# Fitting a nanobody to a calcium-binding protein from Rhodobacterales

How do you grip a surface on which acidic side chains and polar loops surround a small hydrophobic patch? That is the problem posed by this site on a calcium-binding protein from Rhodobacterales. Charged and polar groups must give up water to meet a binder, while nonpolar groups need partners that fit their shape.

The target, possibly one domain of the protein: MYGGAGNDLLRGGLGGSATDILYGGTGEDTLYGGDGADILYGVDGDDTLYMRGQDRVTGGDGEDDFKTDGWYDTNSVLLKTGNDDFATIEDFSSNGNKSDFLIVEVPSNAAGTFTLATVESPVGSGVYDVQLIKDGSETTVVAKVTNGGADLRVGDNLRIVKI

The starting nanobody: QVQLQESGGGLVQAGGSLRLSCAASGNIFKYFLVGWYRQAPGKERELVAGIFSDDGTKYADSVKGRFTISRDNAKNTVYLQMNSLKPEDTAVYYCAVRELWDRDTGKPKKYWGQGTQVTVSS

The predicted pose of the binder on its target:
Amino acid sequence: MYGGAGNDLLRGGLGGSATDILYGGTGEDTLYGGDGADILYGVDGDDTLYMRGQDRVTGGDGEDDFKTDGWYDTNSVLLKTGNDDFATIEDFSSNGNKSDFLIVEVPSNAAGTFTLATVESPVGSGVYDVQLIKDGSETTVVAKVTNGGADLRVGDNLRIVKI
Amino acid sequence: QVQLQESGGGLVQAGGSLRLSCAASGNIFKYFLVGWYRQAPGKERELVAGIFSDDGTKYADSVKGRFTISRDNAKNTVYLQMNSLKPEDTAVYYCAVRELWDRDTGKPKKYWGQGTQVTVSS
């Protein structure tokens, strides 16, 4: 699935568990992987990539937003089981010429306190788990970053946004 | 639609200082990020410094310790104090506001000012 030039909206995952491959192309694109384990490429431009399930996601050039949501409902009930129910970001950019954001969306009226942490797993691998921590103790892995995770900074390029 | 106007650019010798201002037509501090981008010839725009809606700040590594972003809420104005300027800081500097939303059609992710040239001579 190809967006081409211009600011495109691409939605994959309709019709079941098949792997979809989405290419944003140039411009400011919005990609939704949808159901299944999909492959998302923002390519060029400042893209927004909604990560779901076991998606593999590459932002490409530009300032990209990697967004994940649906971890907790408005009653702070965990909705995702954490059974590898998180996406993998394959190219998170540091503060060089590209400044990506990883955004964890939480309902604005959710009860409790939410914070973020990163953990290199395994140690020395360069691969990072992104953890959403509820009330100082309930830990849920919400993303994995295979390249560039060492440059994640909570409160900077890794943030909670209340929706 | 918010309008942004930069001022304070110019020519300065290496090691010097400039202060950029960005005046806005309305409240810009409700946006996810308000700040400064720069674009050198032949390069993409890059984030230089920003203020988040929760008052956190972000700086590019190349400017950290030299540049300071600040704001005046009453004037809807954001400032960039640039110290210890280097020739590699030469660029057009853009004020921008940035929103996070599920973009369905047509609206840009960022709203830009016109830009102000900063030239740092060796």

All structures and binding outcomes here are computational predictions, and none comes from an assay. Residues are numbered sequentially along each chain, without an antibody numbering scheme.

In the starting model, the binder's Phe32 and Phe52 rest on the target's Phe101, while Arg98, Lys109 and Lys110 of the binder's CDR3 loop meet acidic side chains. Each variant is made from, and compared with, the best design so far, called the parent.

## K58L

What happens when the binder's Lys58, in CDR2, becomes a nonpolar leucine?

Prediction: The substitution is computed to be strongly unfavorable. In the parent, the lysine forms a salt bridge with the target's Asp156, hydrogen-bonds to Ser99 and lies against Phe101. The variant has no reliable pose, plausibly because leucine offers the packing without either polar interaction.

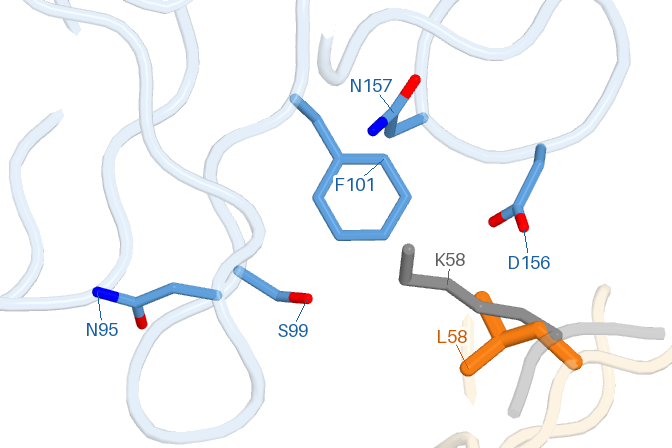
K58L near the target's Ser99, Phe101 and Asp156, with the old side chain gray, the new one orange and target residues blue. In every panel, a dashed line is a polar contact in that particular model; a bond that most other predictions lack is treated as absent in the text.

## L33G, R98K and D104G

How does the binder fare with glycines at 33 and 104 and lysine at 98?

Prediction: Together these are computed to be very unfavorable, and the model cannot place the variant with confidence. The parent's Arg98 pairs with the target's Asp65 and packs against Phe101. Its Leu33 only grazes the target's Phe101, as Asp104 does Leu9 and Arg11. Lysine's different reach or the glycines' flexibility could be responsible.

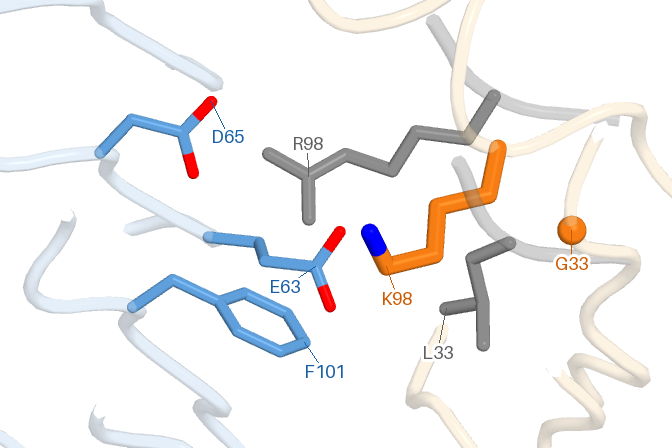
R98K and L33G laid onto the parent's pose, near the target's Glu63, Asp65 and Phe101.

## F32Y

What does adding a hydroxyl to the binder's Phe32, in CDR1, do?

Prediction: Tyrosine is computed to be unfavorable, and the starting design remains the parent. The phenylalanine sits against the target's Phe101, Ile103 and Arg159. The variant's pose is uncertain, but one possibility is that the rigid ring holds its hydroxyl where it lacks room or a partner.

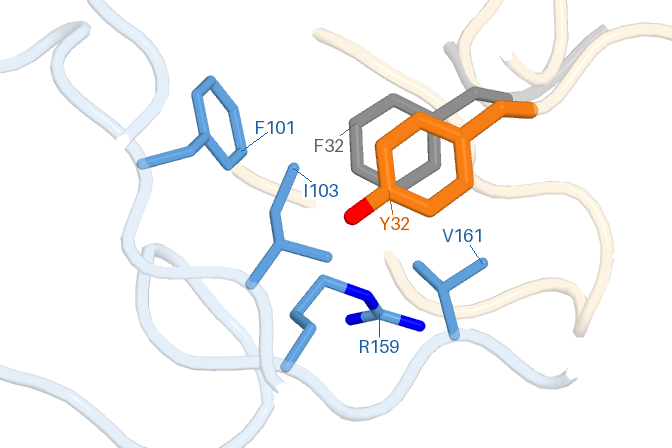
F32Y beside the target's Phe101, Ile103, Arg159 and Val161.

## R103T

What if the binder's long, charged Arg103, in CDR3, becomes threonine?

Prediction: The change is computed to be favorable, and this variant becomes the parent. Arginine merely brushes the target's Leu9, whereas threonine packs against Asn7 and hydrogen-bonds to Thr30. The binder's Leu100 also gains a backbone hydrogen bond to the target's Lys67. Shedding a bulky, unpaired cation may let the loop settle.

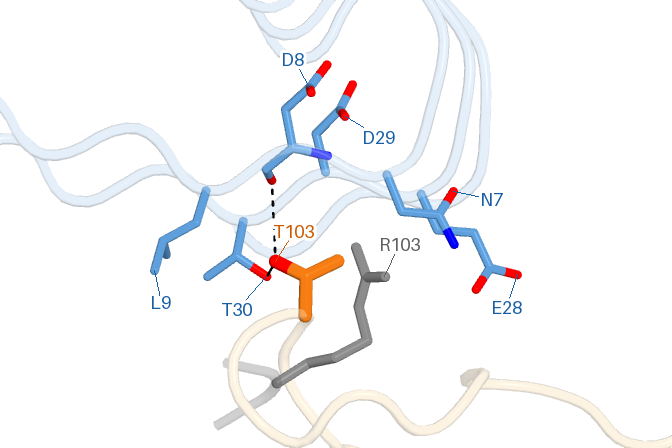
R103T beside the target's Asn7, Leu9 and Thr30.

## D54S

How does a neutral serine compare with the binder's Asp54, in CDR2?

Prediction: Serine is computed to be favorable and is carried forward. The salt bridge to the target's Arg159 gives way to hydrogen bonds with Asp156 and the backbone of Gly155. A small hydroxyl probably suits this acidic loop better than another carboxylate.

Other contacts shift too. The binder's Leu33 settles on the target's Phe101, and framework Leu47 meets the target's Asn97 and Lys98. Meanwhile, the binder's Glu44 leaves the target's Asn97, and Phe52 leaves Arg159.

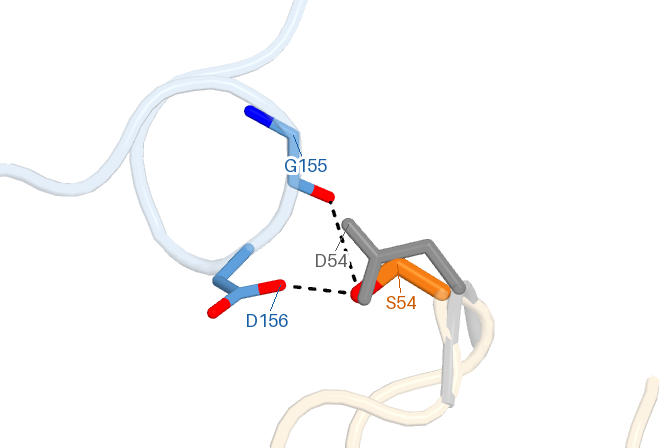
D54S near the target's Gly155 and Asp156, with the old binder laid onto the new pose.

## R98L

What follows from putting leucine in place of the binder's Arg98?

Prediction: This is computed to be highly unfavorable, with no dependable pose. In the current parent, the arginine forms salt bridges with the target's Glu63 and Asp65, hydrogen-bonds to the backbone of Asp64 and Ser99, and packs against Phe101. Leucine presumably leaves those oxygens without a partner.

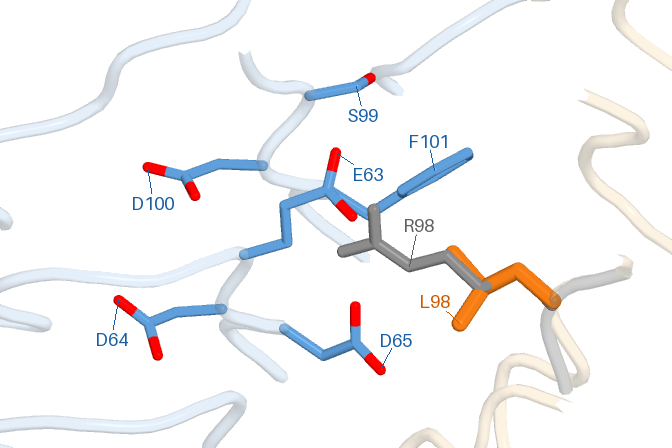
R98L laid onto the parent's pose, among the target's Glu63, Asp64, Asp65, Ser99 and Phe101.

## F32Q

What happens if the binder's Phe32 becomes a flexible, polar glutamine?

Prediction: The substitution is computed to be about neutral, so the parent keeps Phe32. The ring touches the target's Phe101, Arg159 and Val161, while glutamine retains only Phe101. Aromaticity seems dispensable here, and glutamine may bend to fit where tyrosine cannot.

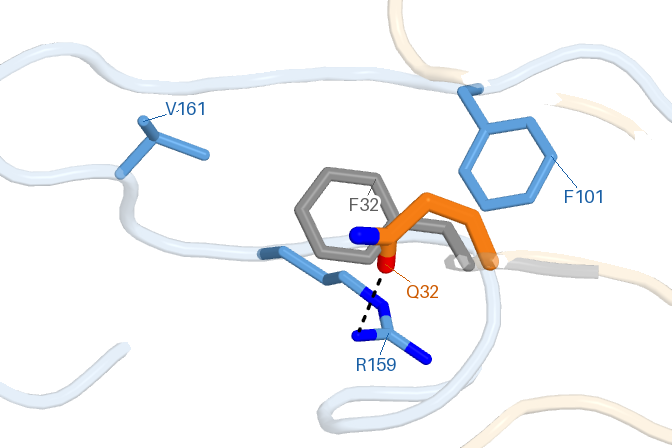
F32Q near the target's Phe101, Arg159 and Val161.

## F52V

How does valine, smaller but still hydrophobic, perform in place of the binder's Phe52, in CDR2?

Prediction: Valine is computed to be strongly unfavorable. The parent's ring spans the target's Phe101, Asp156 and Asn157. A short, branched side chain probably cannot cover that surface, and no convincing complex emerges.

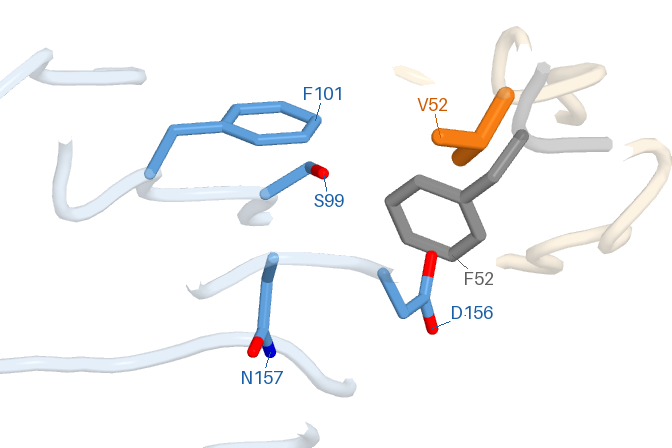
F52V near the target's Phe101, Asp156 and Asn157.

## W101E

What does exchanging the binder's Trp101, in CDR3, for glutamate do?

Prediction: The effect is computed to be negligible, and tryptophan stays. Both side chains only skim the target's Lys67, and glutamate forms no steady salt bridge with it. Tolerance of such different chemistry suggests a peripheral position.

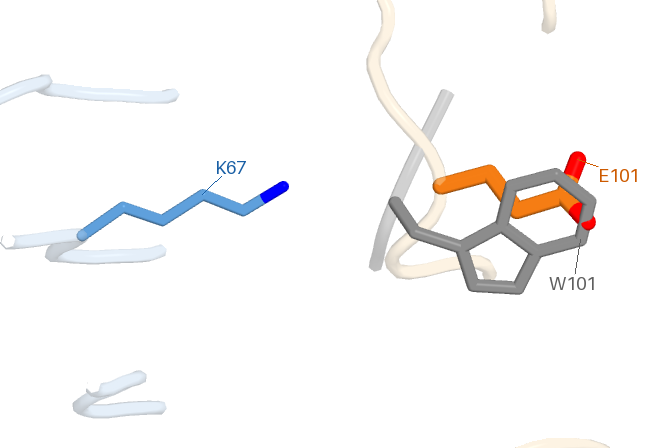
W101E beside the target's Lys67.

## F32Q, K58R and D104R

What happens when glutamine at binder position 32 is combined with arginines at 58 and 104?

Prediction: The combination is computed to be favorable, and all three substitutions enter the parent. By this stage Lys58 only packs against the target's Ser99. Arginine keeps that contact and adds a salt bridge to the target's Asp151 and a hydrogen bond to the backbone of Lys98.

The binder's Gln32 stays on the target's Phe101 and hydrogen-bonds to Arg159. At binder position 104, aspartate grazes the target's Tyr32, and arginine finds no lasting partner. Since F32Q alone is neutral, Arg58 is a plausible contributor, but the credit cannot be divided.

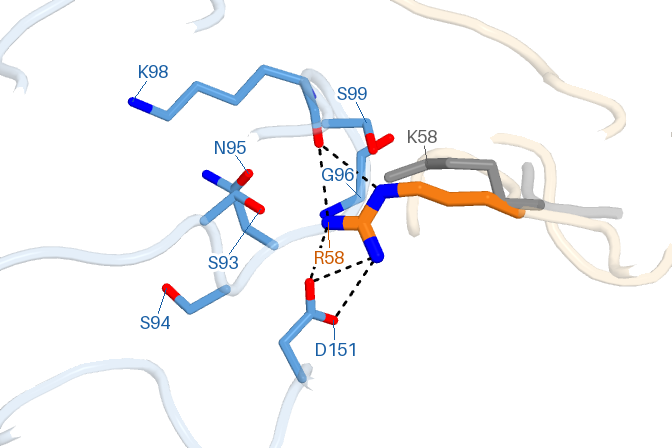
K58R near the target's Lys98, Ser99 and Asp151.

## S54H

How does a histidine ring compare with the binder's Ser54?

Prediction: Histidine is computed to be markedly unfavorable. It keeps the hydrogen bond to the target's Gly155 backbone but trades Asp156 for Arg159. The binder's Arg58 loses the target's Lys98, Ser99 and Asp151, bonding instead to the Ser94 backbone, while the binder's Lys109 adds packing against Asp65. The larger ring may displace CDR2 at its neighbor's expense.

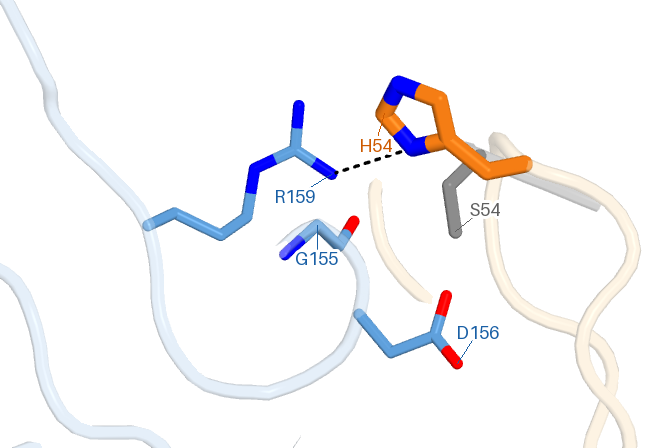
S54H near the target's Gly155, Asp156 and Arg159.

## S54D, R58K and K110R

What if binder positions 54 and 58 revert to their starting residues while Lys110, in CDR3, becomes arginine?

Prediction: This set is computed to be very unfavorable, leaving the pose unresolved. It puts at risk Ser54's bonds to the target's Gly155 and Asp156, Arg58's pairing with Asp151, and Lys110's salt bridges to Asp46 and Glu63. The reversions undo parts of earlier gains, so K110R cannot be judged alone.

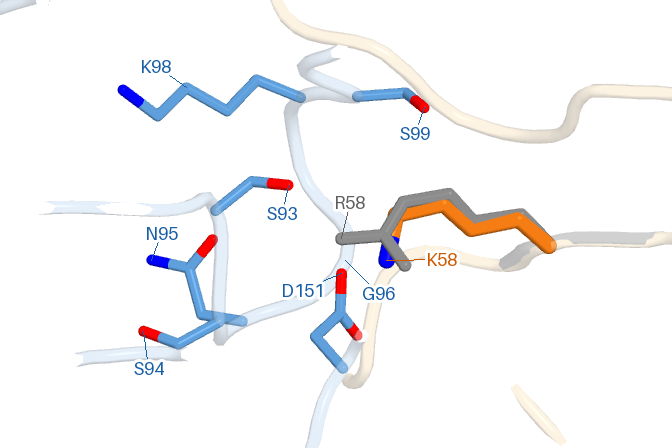
R58K laid onto the parent's pose, near the target's Lys98, Ser99 and Asp151.

## L33I, S53G and K109R

How does the binder respond to isoleucine at 33, glycine at 53 and arginine at 109?

Prediction: A large unfavorable effect is computed, with no trustworthy pose. The parent's Leu33 packs against the target's Phe101, and its Ser53 hydrogen-bonds to Arg159. The binder's Lys109 engages the target's Glu28, Asp46, Asp47, Thr48 and Asp65. Arginine may fit that close polar niche poorly, though the lost hydroxyl or altered branching could matter as much.

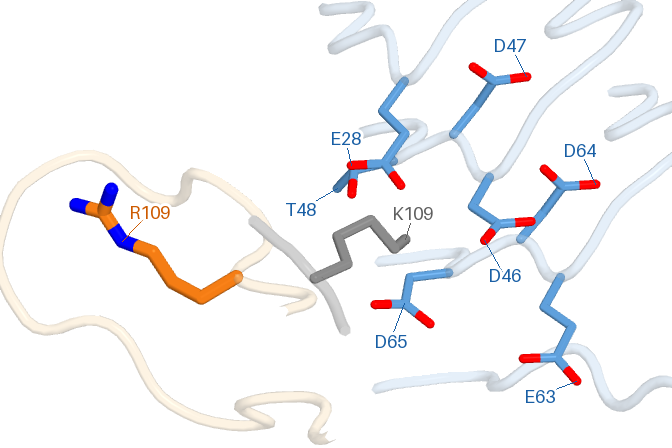
K109R among the target's Glu28, Asp46, Asp47, Thr48 and Asp65.

## R58S

What happens when the binder's Arg58 is shortened to serine?

Prediction: The substitution is computed to be unfavorable. Serine gives up the target's Lys98, Ser99 and Asp151 and hardly reaches Ser94 and Arg153. The binder's Ala60 loses the target's Gly96 and Asn97, although framework Glu46 gains a hydrogen bond to Asn97. Taken with K58L, this suggests a need for length and positive charge.

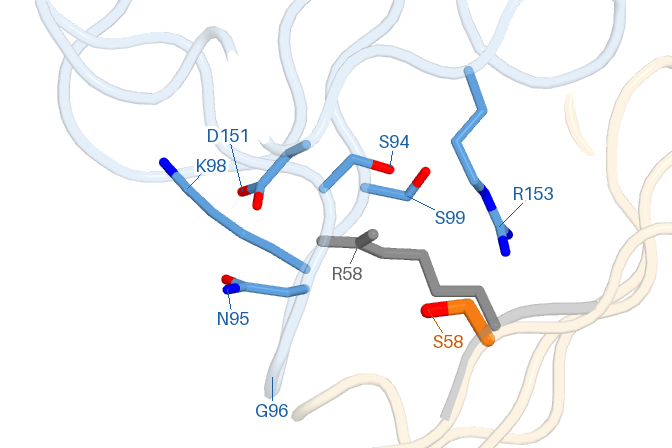
R58S near the target's Ser94, Lys98, Ser99, Asp151 and Arg153.

## T103E

What does an acidic glutamate do in place of the binder's Thr103?

Prediction: Little change is computed, and the parent keeps threonine. That residue now only brushes the target's Thr30 and Thr48, and glutamate is similarly loose near Leu9, Arg11 and Tyr32. The earlier gain may therefore owe more to removing arginine than to threonine's own bonds.

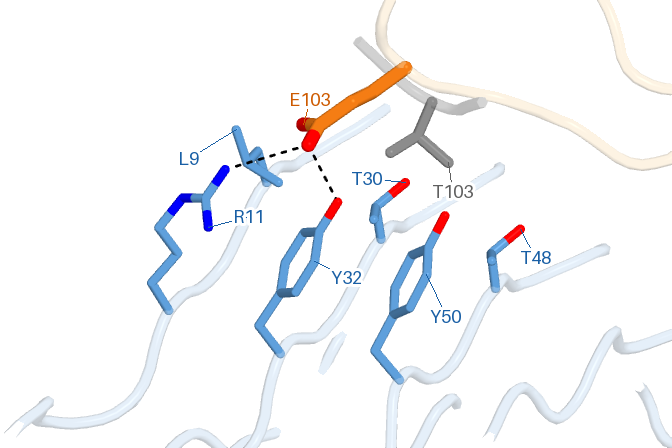
T103E near the target's Leu9, Arg11, Thr30, Tyr32 and Thr48.

## L33G, F52Y and P108I

How do glycine at binder position 33, tyrosine at 52 and isoleucine at 108 work together?

Prediction: They are computed to be strongly unfavorable, and the binding arrangement becomes uncertain. The parent's Leu33 and Phe52 both rest on the target's Phe101, while its Pro108 scarcely meets Glu28. Disturbed packing around Phe101 is one explanation, and a looser CDR3 without proline is another.

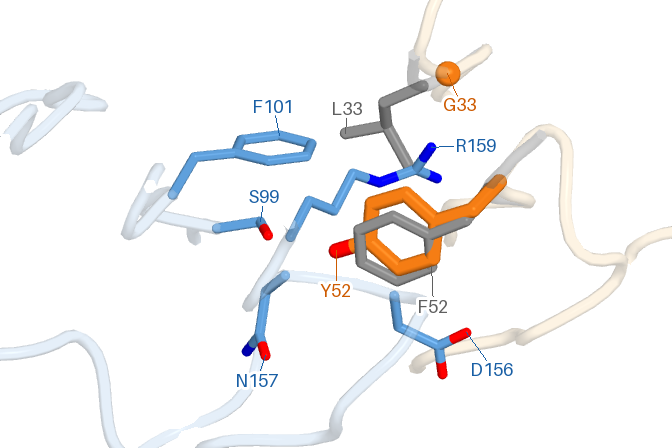
F52Y and L33G laid onto the parent's pose, near the target's Phe101, Asp156 and Asn157.

## F52Y, S53L and R98G

What results from tyrosine at binder position 52, leucine at 53 and glycine at 98?

Prediction: The variant is computed to be highly unfavorable and cannot be reliably positioned. Glycine removes the side chain that pairs with the target's Glu63 and Asp65, and leucine removes the hydroxyl that bonds to Arg159. Given R98L, losing arginine could suffice, so the effect of tyrosine beside the target's Phe101 remains unknown.

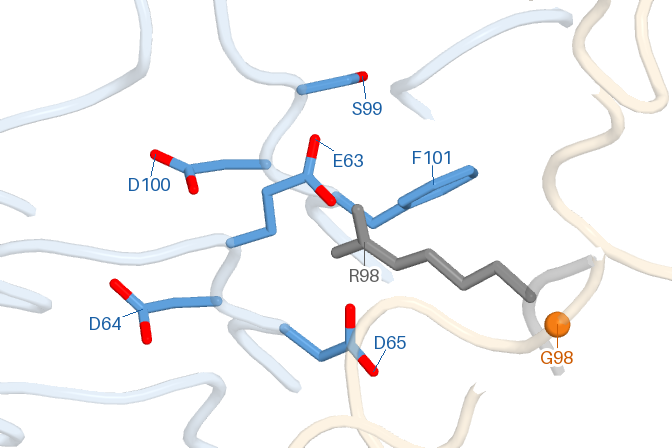
R98G laid onto the parent's pose, near the target's Glu63, Asp65 and Phe101.

## The resulting design

The best design overall carries F32Q, D54S, K58R, R103T and D104R. It is computed to be far more favorable than the start, with a confidently modelled interface.

Its sequence: QVQLQESGGGLVQAGGSLRLSCAASGNIFKYQLVGWYRQAPGKERELVAGIFSSDGTRYADSVKGRFTISRDNAKNTVYLQMNSLKPEDTAVYYCAVRELWDTRTGKPKKYWGQGTQVTVSS

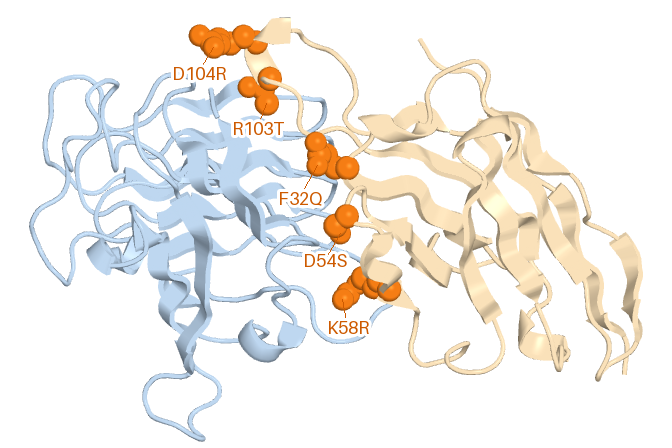
The final complex, with the target pale blue, the binder pale orange and side chains that differ from the start as orange spheres.

## What this target wants from a binder

The predictions favor hydrophobic cover for the target's Phe101, supplied by the binder's Phe52 with Leu33 and Leu100. Around it, they favor long cations: the binder's Arg98 for the target's Glu63 and Asp65, and Arg58 for Asp151. The binder's Lys109 and Lys110 also meet acidic partners, though neither is varied alone.

A small, neutral serine at binder position 54 suits the target's Gly155 and Asp156. Binder position 32 accepts phenylalanine or glutamine, position 101 tryptophan or glutamate, and position 103 threonine or glutamate. The framework's Tyr37 adds a hydrogen bond to the target's Glu63, while Leu47 and Ala60 bond to the loop at Gly96 and Asn97.

On the binder, the predictions argue against leucine at 58 or 98, serine at 58, valine at 52, aspartate or histidine at 54, tyrosine at 32 and arginine at 103. Positive charge appears to help where it can reach a specific acidic partner.